Scientist: The target is a putative pre-16S rRNA nuclease from the Patescibacteria group, possibly just one domain of it.

Its sequence: MSDKIVKYLGIDWGEKRIGLSLGDSENKIAIPFKVVIEIDEILSAVKEEDIDEIIIGEPLAMNGDLTNKDKYLFFLEELRAEVDLPVKAFDERLSSKAADALSGDKKTKASRDAVAAMLILQSFFDRNL

The starting minibinder, 91 residues long: SSSKKEEERAYIIRQIPMMLMRILMELYMIFMRNGGSEKLRRFLLKLIEGFIKFLRKLLKFFKKKGNNKSMVRFLRRIISKAKRLKEFVEQ

The two are predicted to dock like this:
């Protein structure tokens, strides 16, 4: 029973900004990490943080633009091709709604996307671990 | 048996830092919902710093006792998370 601690990267994908969060299987507590704009920054984070598994929020088409869903699927396909680790899509409806309720000023505006990624990963922990 | 009591105590002791960290995350969410005011930021940073100090004291205690590798690793991981949260709040 060797219980390797699994390190997770949570992702809240957006066309212009991508929120990142961190967590692990030992304490199952997600924290916000940072906001990036391109996939290469995600690849760097995966390497630097020794990530074992990615949890990415899945935006729902009924509440969004069909073009936005196609862009998400393209991003997901590209991410899966670039990383050699599991990438699991996770239903983010409740997490996304909670993140939309956040307000922000200049000092916290970039944090919103990272907090959304944290809520996605925390919901995953609360449901699946 | 005394062996089972030690396991139960270790489990309970781990729950305290985990519960405190989750409370800290709830306070962070309140901070974000209230527009991230500078007063709330300073208050939250003070709480995170105090939590890190508490964890370091707990870490020192278990390192001195010896034969607590799992608890030491657990505490180091929570300290790392708290430090990362502090950095994120500071930006």
């Amino acid at each position: 029973m060797s219980d390797k601690i699994v390190k997770y990267l949570g992702i809240d994908w957006g066309e212009k900004r991508i929120g990142l969060s961190l967590g692990d299987s030992e304490n199952k507590i997600a924290i916000p990490f940072k906001v990036v704009i391109e996939i290469d920054e995600i690849l760097s984070a995966v390497k630097e943080e020794d990530i074992d598994e990615i949890i990415i929020g899945e935006p729902l088409a009924m509440n969004g633009d069909l073009t936005n869903k196609d862009k998400y699927l393209f991003f997901l396909e590209e991410l899966r091709a670039e990383v050699d680790l599991p990438v699991k899509a996770f239903d983010e409806r409740l997490s996304s709604k909670a993140a939309d309720a956040l307000s922000g000023d200049k000092k916290t505006k970039a944090s919103r996307d990272a907090v959304a990624a944290m809520l996605i990963l925390q919901s995953f922990f609360d449901r699946n671990l | 048996s005394s062996s089972k009591k030690e396991e139960e105590r270790a489990y309970i002791i781990r729950q305290i830092p985990m519960m405190l960290m989750r409370i800290l995350m709830e306070l962070y969410m309140i901070f974000m919902r209230n527009g991230g005011s500078e007063k709330l930021r300073r208050f939250l940073l003070k709480l995170i710093e105090g939590f890190i100090k508490f964890l370091r004291k707990l870490l020192k205690f278990f390192k001195k006792k010896g034969n607590n590798k799992s608890m030491v690793r657990f505490l180091r991981r929570i300290i790392s998370k708290a430090k990362r949260l502090k950095e994120f709040v500071e930006q």

Where does it sit?

Colleague: Binder helices 1 and 3 cover a hydrophobic patch that includes target I29, I31, P32, F33, V115 and M118. Polar target residues D24, E26, N27 and E49 lie alongside. Every structure and binding change here is a model's prediction, not an observation.

Scientist: Each trial makes swaps in the best binder so far, the parent. Trial 1 is Y28H and F88L. Y28 rests on target P32 and V115, and F88 on target P32, F33, S111 and A114. Real talk, is this bad news for predicted binding?

Colleague: Yes, predicted binding suffers badly, and the model cannot place the binder reliably. Shrinking both aromatics may leave the patch poorly covered, though neither swap is tested alone.

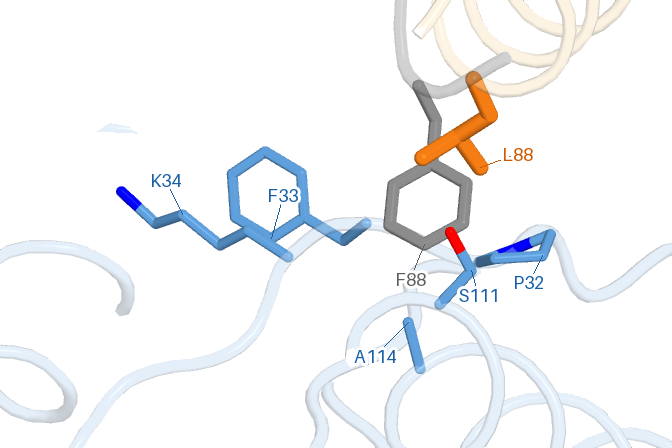
F88L near target P32, F33, S111 and A114, with the old side chain gray, the new one orange and target residues blue. These views use one predicted model apiece and draw its polar contacts as dashes; the text goes by what most predictions agree on, which may be fewer bonds.

Scientist: Trial 2 is M32E, N34R and F88M. M32 lies against target T108, S111 and V115, N34 grazes target S103, and F88 is as before. Describe the change in predicted affinity.

Colleague: Predicted affinity falls, with no dependable pose. Putting a charge beside target V115 could be costly, but the three swaps can't be separated.

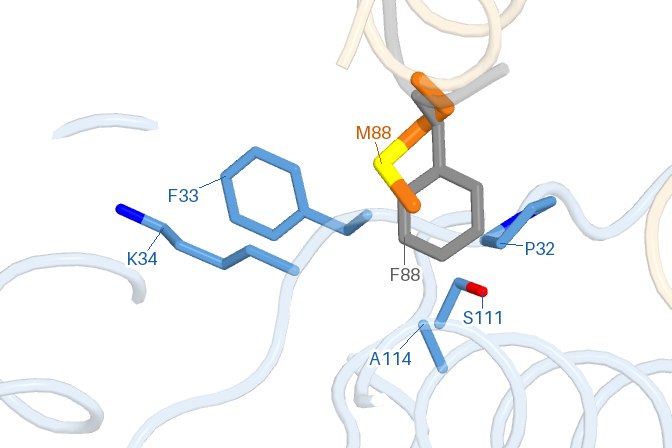
F88M beside target P32, F33, S111 and A114.

Scientist: Trial 3 is R33Q and E38W. R33 hydrogen-bonds to target S103 through backbone, while E38 has no lasting contact. Weaker or stronger in the model?

Colleague: Neither, so the parent stays. Q33 leans on target A101, and W38 finds no steady partner. That hydrogen bond seems dispensable.

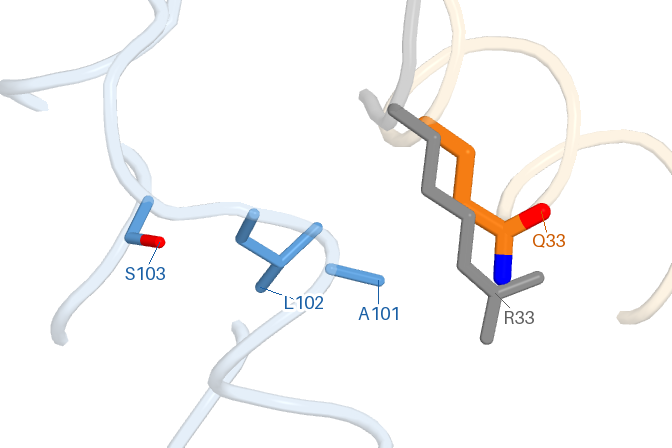
R33Q beside target A101, L102 and S103.

Scientist: Trial 4 pairs G35F with F88M. Loop residue G35 brushes target S103, D105 and T108, and F88 sits by target P32 and F33. Is this bad news?

Colleague: Yes, predicted binding drops steeply, and the pose is uncertain. Glycine allows backbone turns that bulky residues resist, so the loop may be strained, though F88M could contribute.

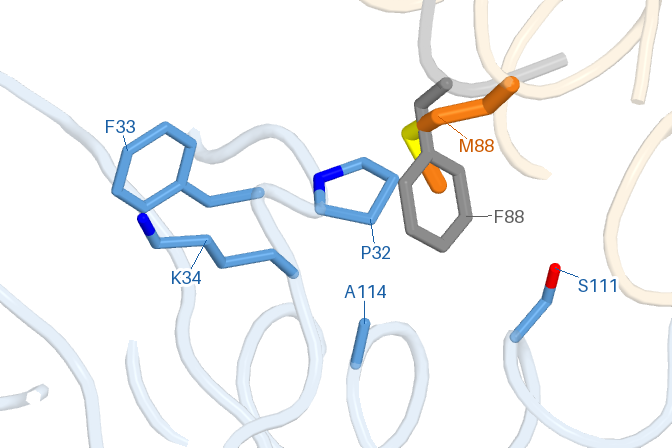
F88M, laid onto the parent's pose, near target P32, F33, S111 and A114.

Scientist: Trial 5 is M29L, K81M and R84H. M29 touches target V115, M118 and L119. K81 forms a salt bridge with target D24 and touches N27 and I31. R84 bridges to target E49 and touches L22 and I31. What happens to predicted affinity?

Colleague: It rises, and this becomes the parent. L29 keeps target M118, M81 lies across target N27, I29 and I31, and H84 meets target I31 and F33. Both salt bridges go, so mostly uncharged packing probably suits these hydrophobic residues better. The credit is shared.

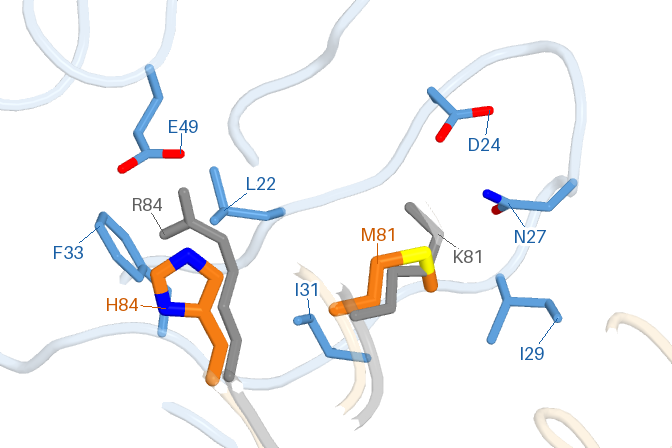
K81M and R84H among target D24, N27, I29, I31, F33 and E49.

Scientist: Trial 6 is M32L and F74E. In this parent, M32 touches target L102, and F74 rests on target E26. Weaker or stronger?

Colleague: Predicted to be much weaker. L32 reaches target L102 and V115, but E74 puts a negative charge beside target E26, and binder L29 loses target M118. Repulsion is a plausible cause, along with disturbed packing.

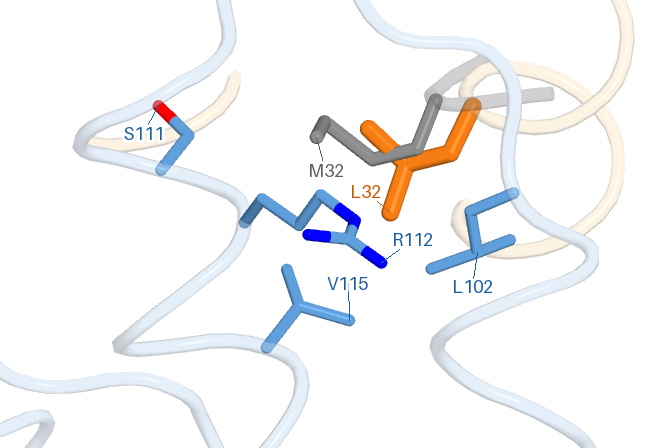
M32L near target L102, S111, R112 and V115.

Scientist: Trial 7 is Y28H and G35I. Y28 covers target P32 and V115, while G35 skims target S103 and D105. Real talk, is that bad news?

Colleague: Yes, modelled binding suffers greatly, with no reliable placement. Histidine offers less hydrophobic surface than tyrosine, and branched isoleucine may cramp the loop. Either could be responsible.

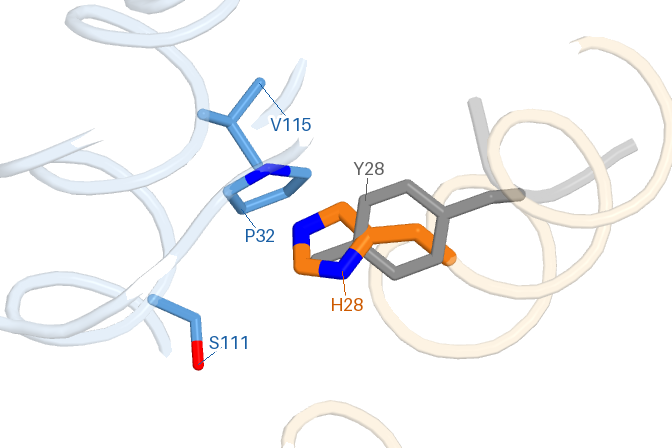
Y28H beside target P32, S111 and V115.

Scientist: Trial 8 is R14N, R22V and M32L. R14 forms a salt bridge with target E26. R22 hydrogen-bonds to target N27's backbone and touches I29, and M32 meets target L102. Describe the predicted change.

Colleague: Predicted affinity falls sharply, and no trustworthy pose emerges. The shorter replacements probably can't reproduce the arginines' links to that target loop, although M32L remains a suspect too.

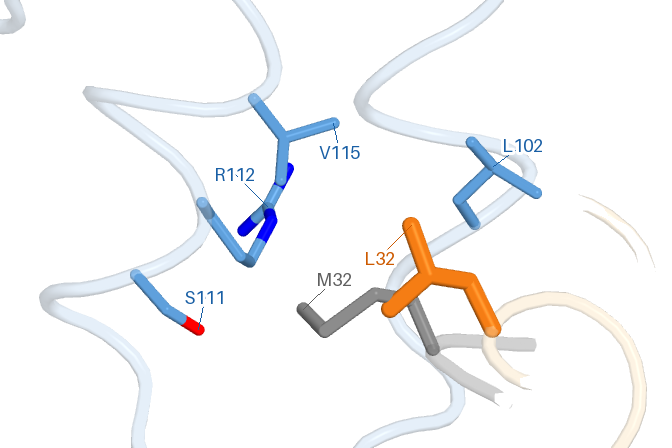
M32L with target L102, S111, R112 and V115.

Scientist: Trial 9 is R33N and R77M. R33 only grazes target L102, while R77 touches target I5 and forms salt bridges with D24 and E26. Weaker or stronger?

Colleague: Far weaker, by prediction. N33 makes only glancing contacts, and M77 lies on target I5, K7 and D24. Binder H84 shifts from target I31 to L22 and E49. Losing the salt bridges may matter in this parent, but the cause isn't isolated.

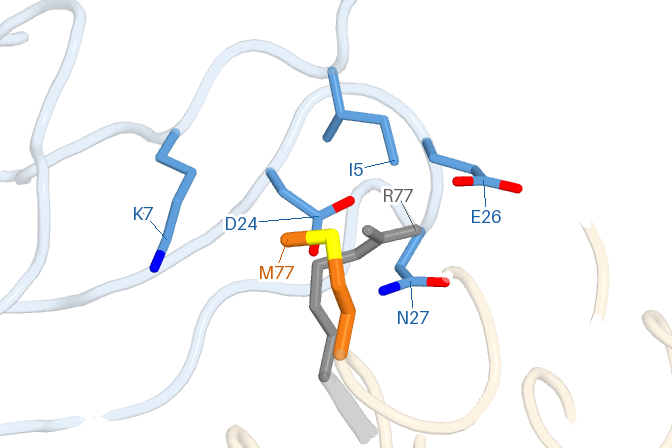
R77M near target I5, K7, D24 and E26.

Scientist: Trial 10 is M18Q and F88N. M18 rests on target N27, and F88 on target P32, F33, S111 and A114. Is this bad news for predicted binding?

Colleague: No, good news: predicted binding rises, and both swaps are kept. Q18 hydrogen-bonds to target N27. N88 still touches target P32 and hydrogen-bonds to the backbone of P32 and F33. An amide can satisfy a strand's exposed backbone, which the side chains of phenylalanine, leucine and methionine cannot. That may explain the gain, though Q18 could be just as important.

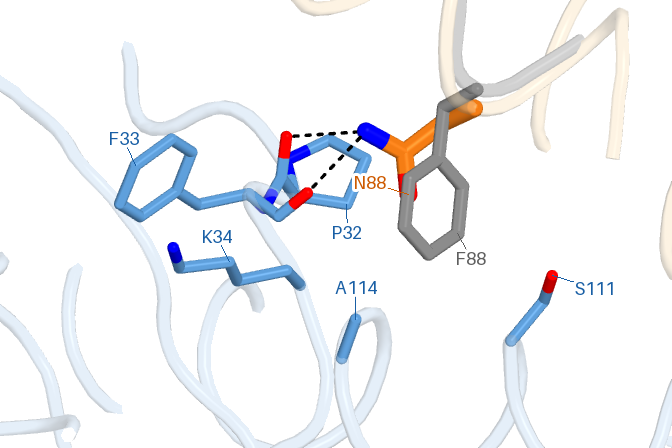
F88N beside target P32, F33, S111 and A114.

Scientist: Trial 11 is Q18S and M32Q. Q18 has that bond to target N27, and M32 now lies against target S111, R112 and V115. How does predicted affinity change?

Colleague: It falls a long way. S18 merely brushes target N27 and I29, apparently too short to hold the bond. Q32 keeps target V115 and hydrogen-bonds to T108, but that seemingly doesn't repay the lost bond and methionine packing.

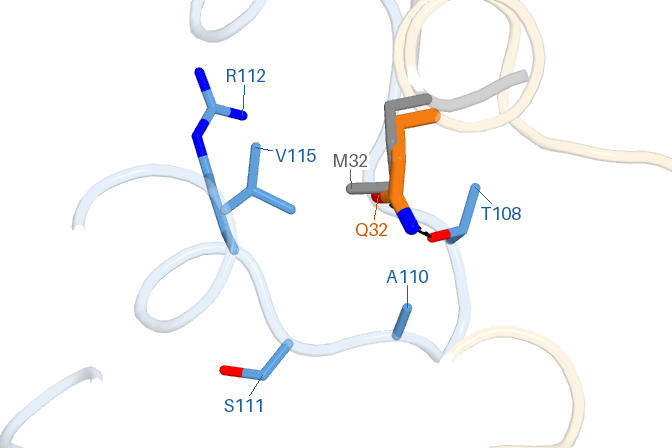
M32Q near target T108, S111, R112 and V115.

Scientist: Trial 12 is Q18L and F74S. Q18 bonds to target N27, while F74 now has only slight contact with target E26 and N27. Weaker or stronger?

Colleague: Weaker in the model. L18 touches target N27 but cannot hydrogen-bond through its side chain. S74 is as marginal as F74, so the lost bond is the likelier cause.

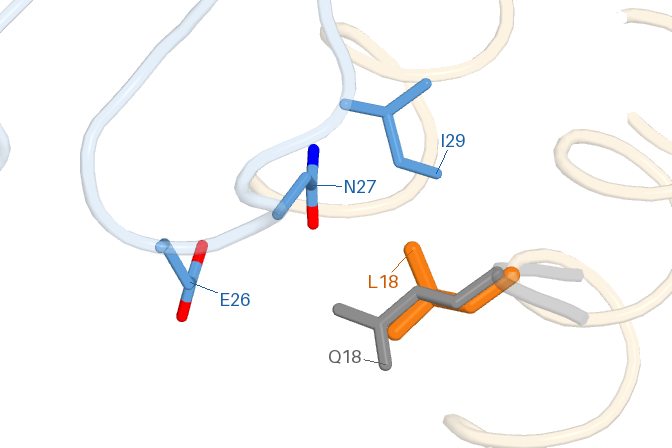
Q18L beside target E26, N27 and I29.

Scientist: Trial 13 is M21L and M25I. M21 sits on target I29, and M25 on target I31, P32 and M118. Real talk, is this bad news?

Colleague: No, predicted binding improves, giving a new parent. L21 keeps target I29, I25 keeps target I31 and M118, and binder Q18 now also touches target I29. The contacts change too little to explain much. Perhaps the less flexible side chains give up less freedom on binding.

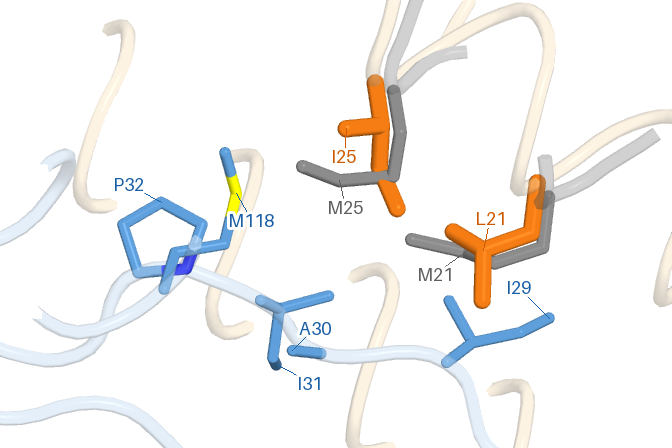
M25I and M21L against target I29, I31, P32 and M118.

Scientist: Trial 14 is R14M, Q18M and F74W. R14 bridges to target E26, Q18 bonds to target N27 and touches I29, and F74 grazes target E26 and N27. Describe the predicted change.

Colleague: Predicted affinity drops heavily. M14 has no steady contact, and M18 touches target N27 and I29 without the bond. W74 settles on target E26 and N27, and binder R73 picks up a salt bridge to E26. These apparently can't replace the original polar links.

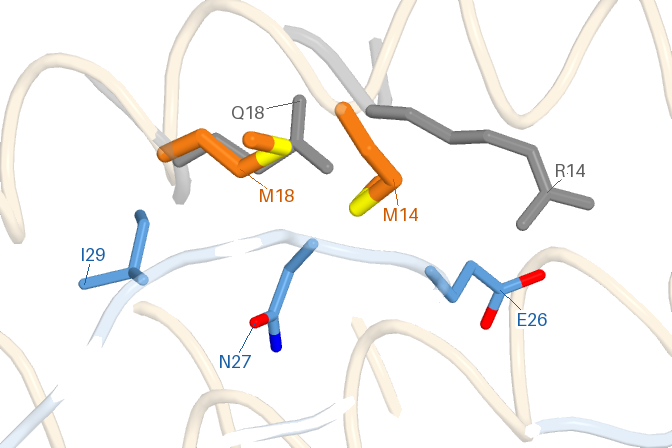
Q18M and R14M near target E26, N27 and I29.

Scientist: Trial 15 is R22K and R77T. R22 bonds to target N27's backbone and touches I29. In this parent, R77 simply rests on target D24. Weaker or stronger?

Colleague: Neither, as predicted, so the parent stays. K22 keeps target I29 without the bond, and T77 just skims target D24 and N27. With R77's salt bridges already absent, there may be little to lose.

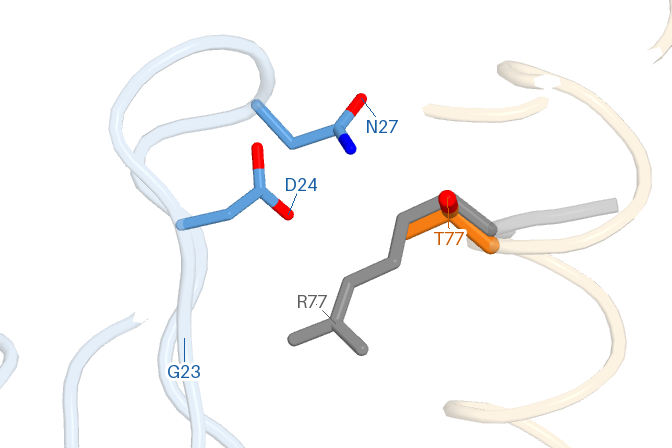
R77T near target G23, D24 and N27.

Scientist: Trial 16 is S3T and R77T. S3 has no regular target contact, and R77 leans on target D24. Is that bad news?

Colleague: No, it's neutral news for predicted binding, and neither swap is kept. T3 has no steady partner either, and T77 again brushes target D24 and N27. This supports R77 contributing little here.

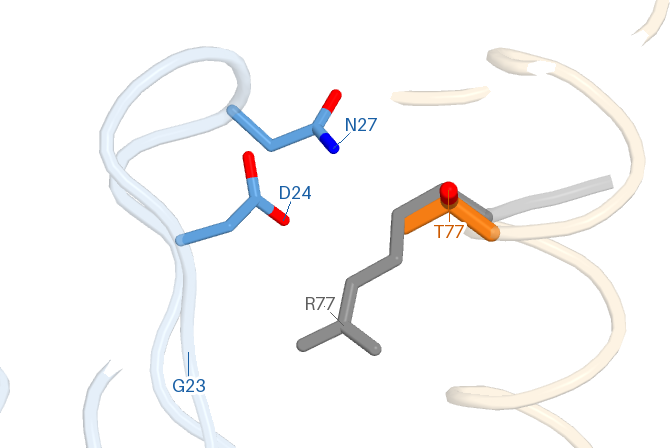
R77T with target G23, D24 and N27.

Scientist: Which design is best overall?

Colleague: The one from trial 13, carrying M18Q, M21L, M25I, M29L, K81M, R84H and F88N. It is predicted to bind far better than the start, with a confidently modelled interface.

Its sequence: SSSKKEEERAYIIRQIPQMLLRILIELYLIFMRNGGSEKLRRFLLKLIEGFIKFLRKLLKFFKKKGNNKSMVRFLRRIISMAKHLKENVEQ

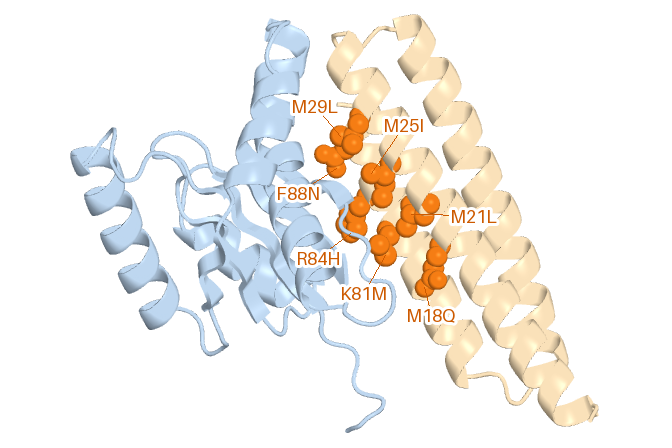
The whole final complex, with the target pale blue, the binder pale orange and side chains that differ from the start as orange spheres.

Scientist: So what does this target want from a binder?

Colleague: The predictions favor a hydrophobic center. Binder L21, I25, L29 and M81 cover target I29, I31 and M118, while Y28, M32 and L85 cover target P32 and V115. Around it they favor well-matched polar partners: R14 for target E26, Q18 for target N27, and N88 for the backbone of target P32 and F33. Binder H84 does both jobs, touching target L22, I31 and F33 while hydrogen-bonding to E49.

They disfavor an acid at binder position 74, bulk at 35, histidine at 28, leucine or methionine at 88, and the tested replacements for R14, Q18 and M32. Lysine at 22 and threonine at 77 look tolerable. Because swaps always come in groups, each single-position preference remains an inference.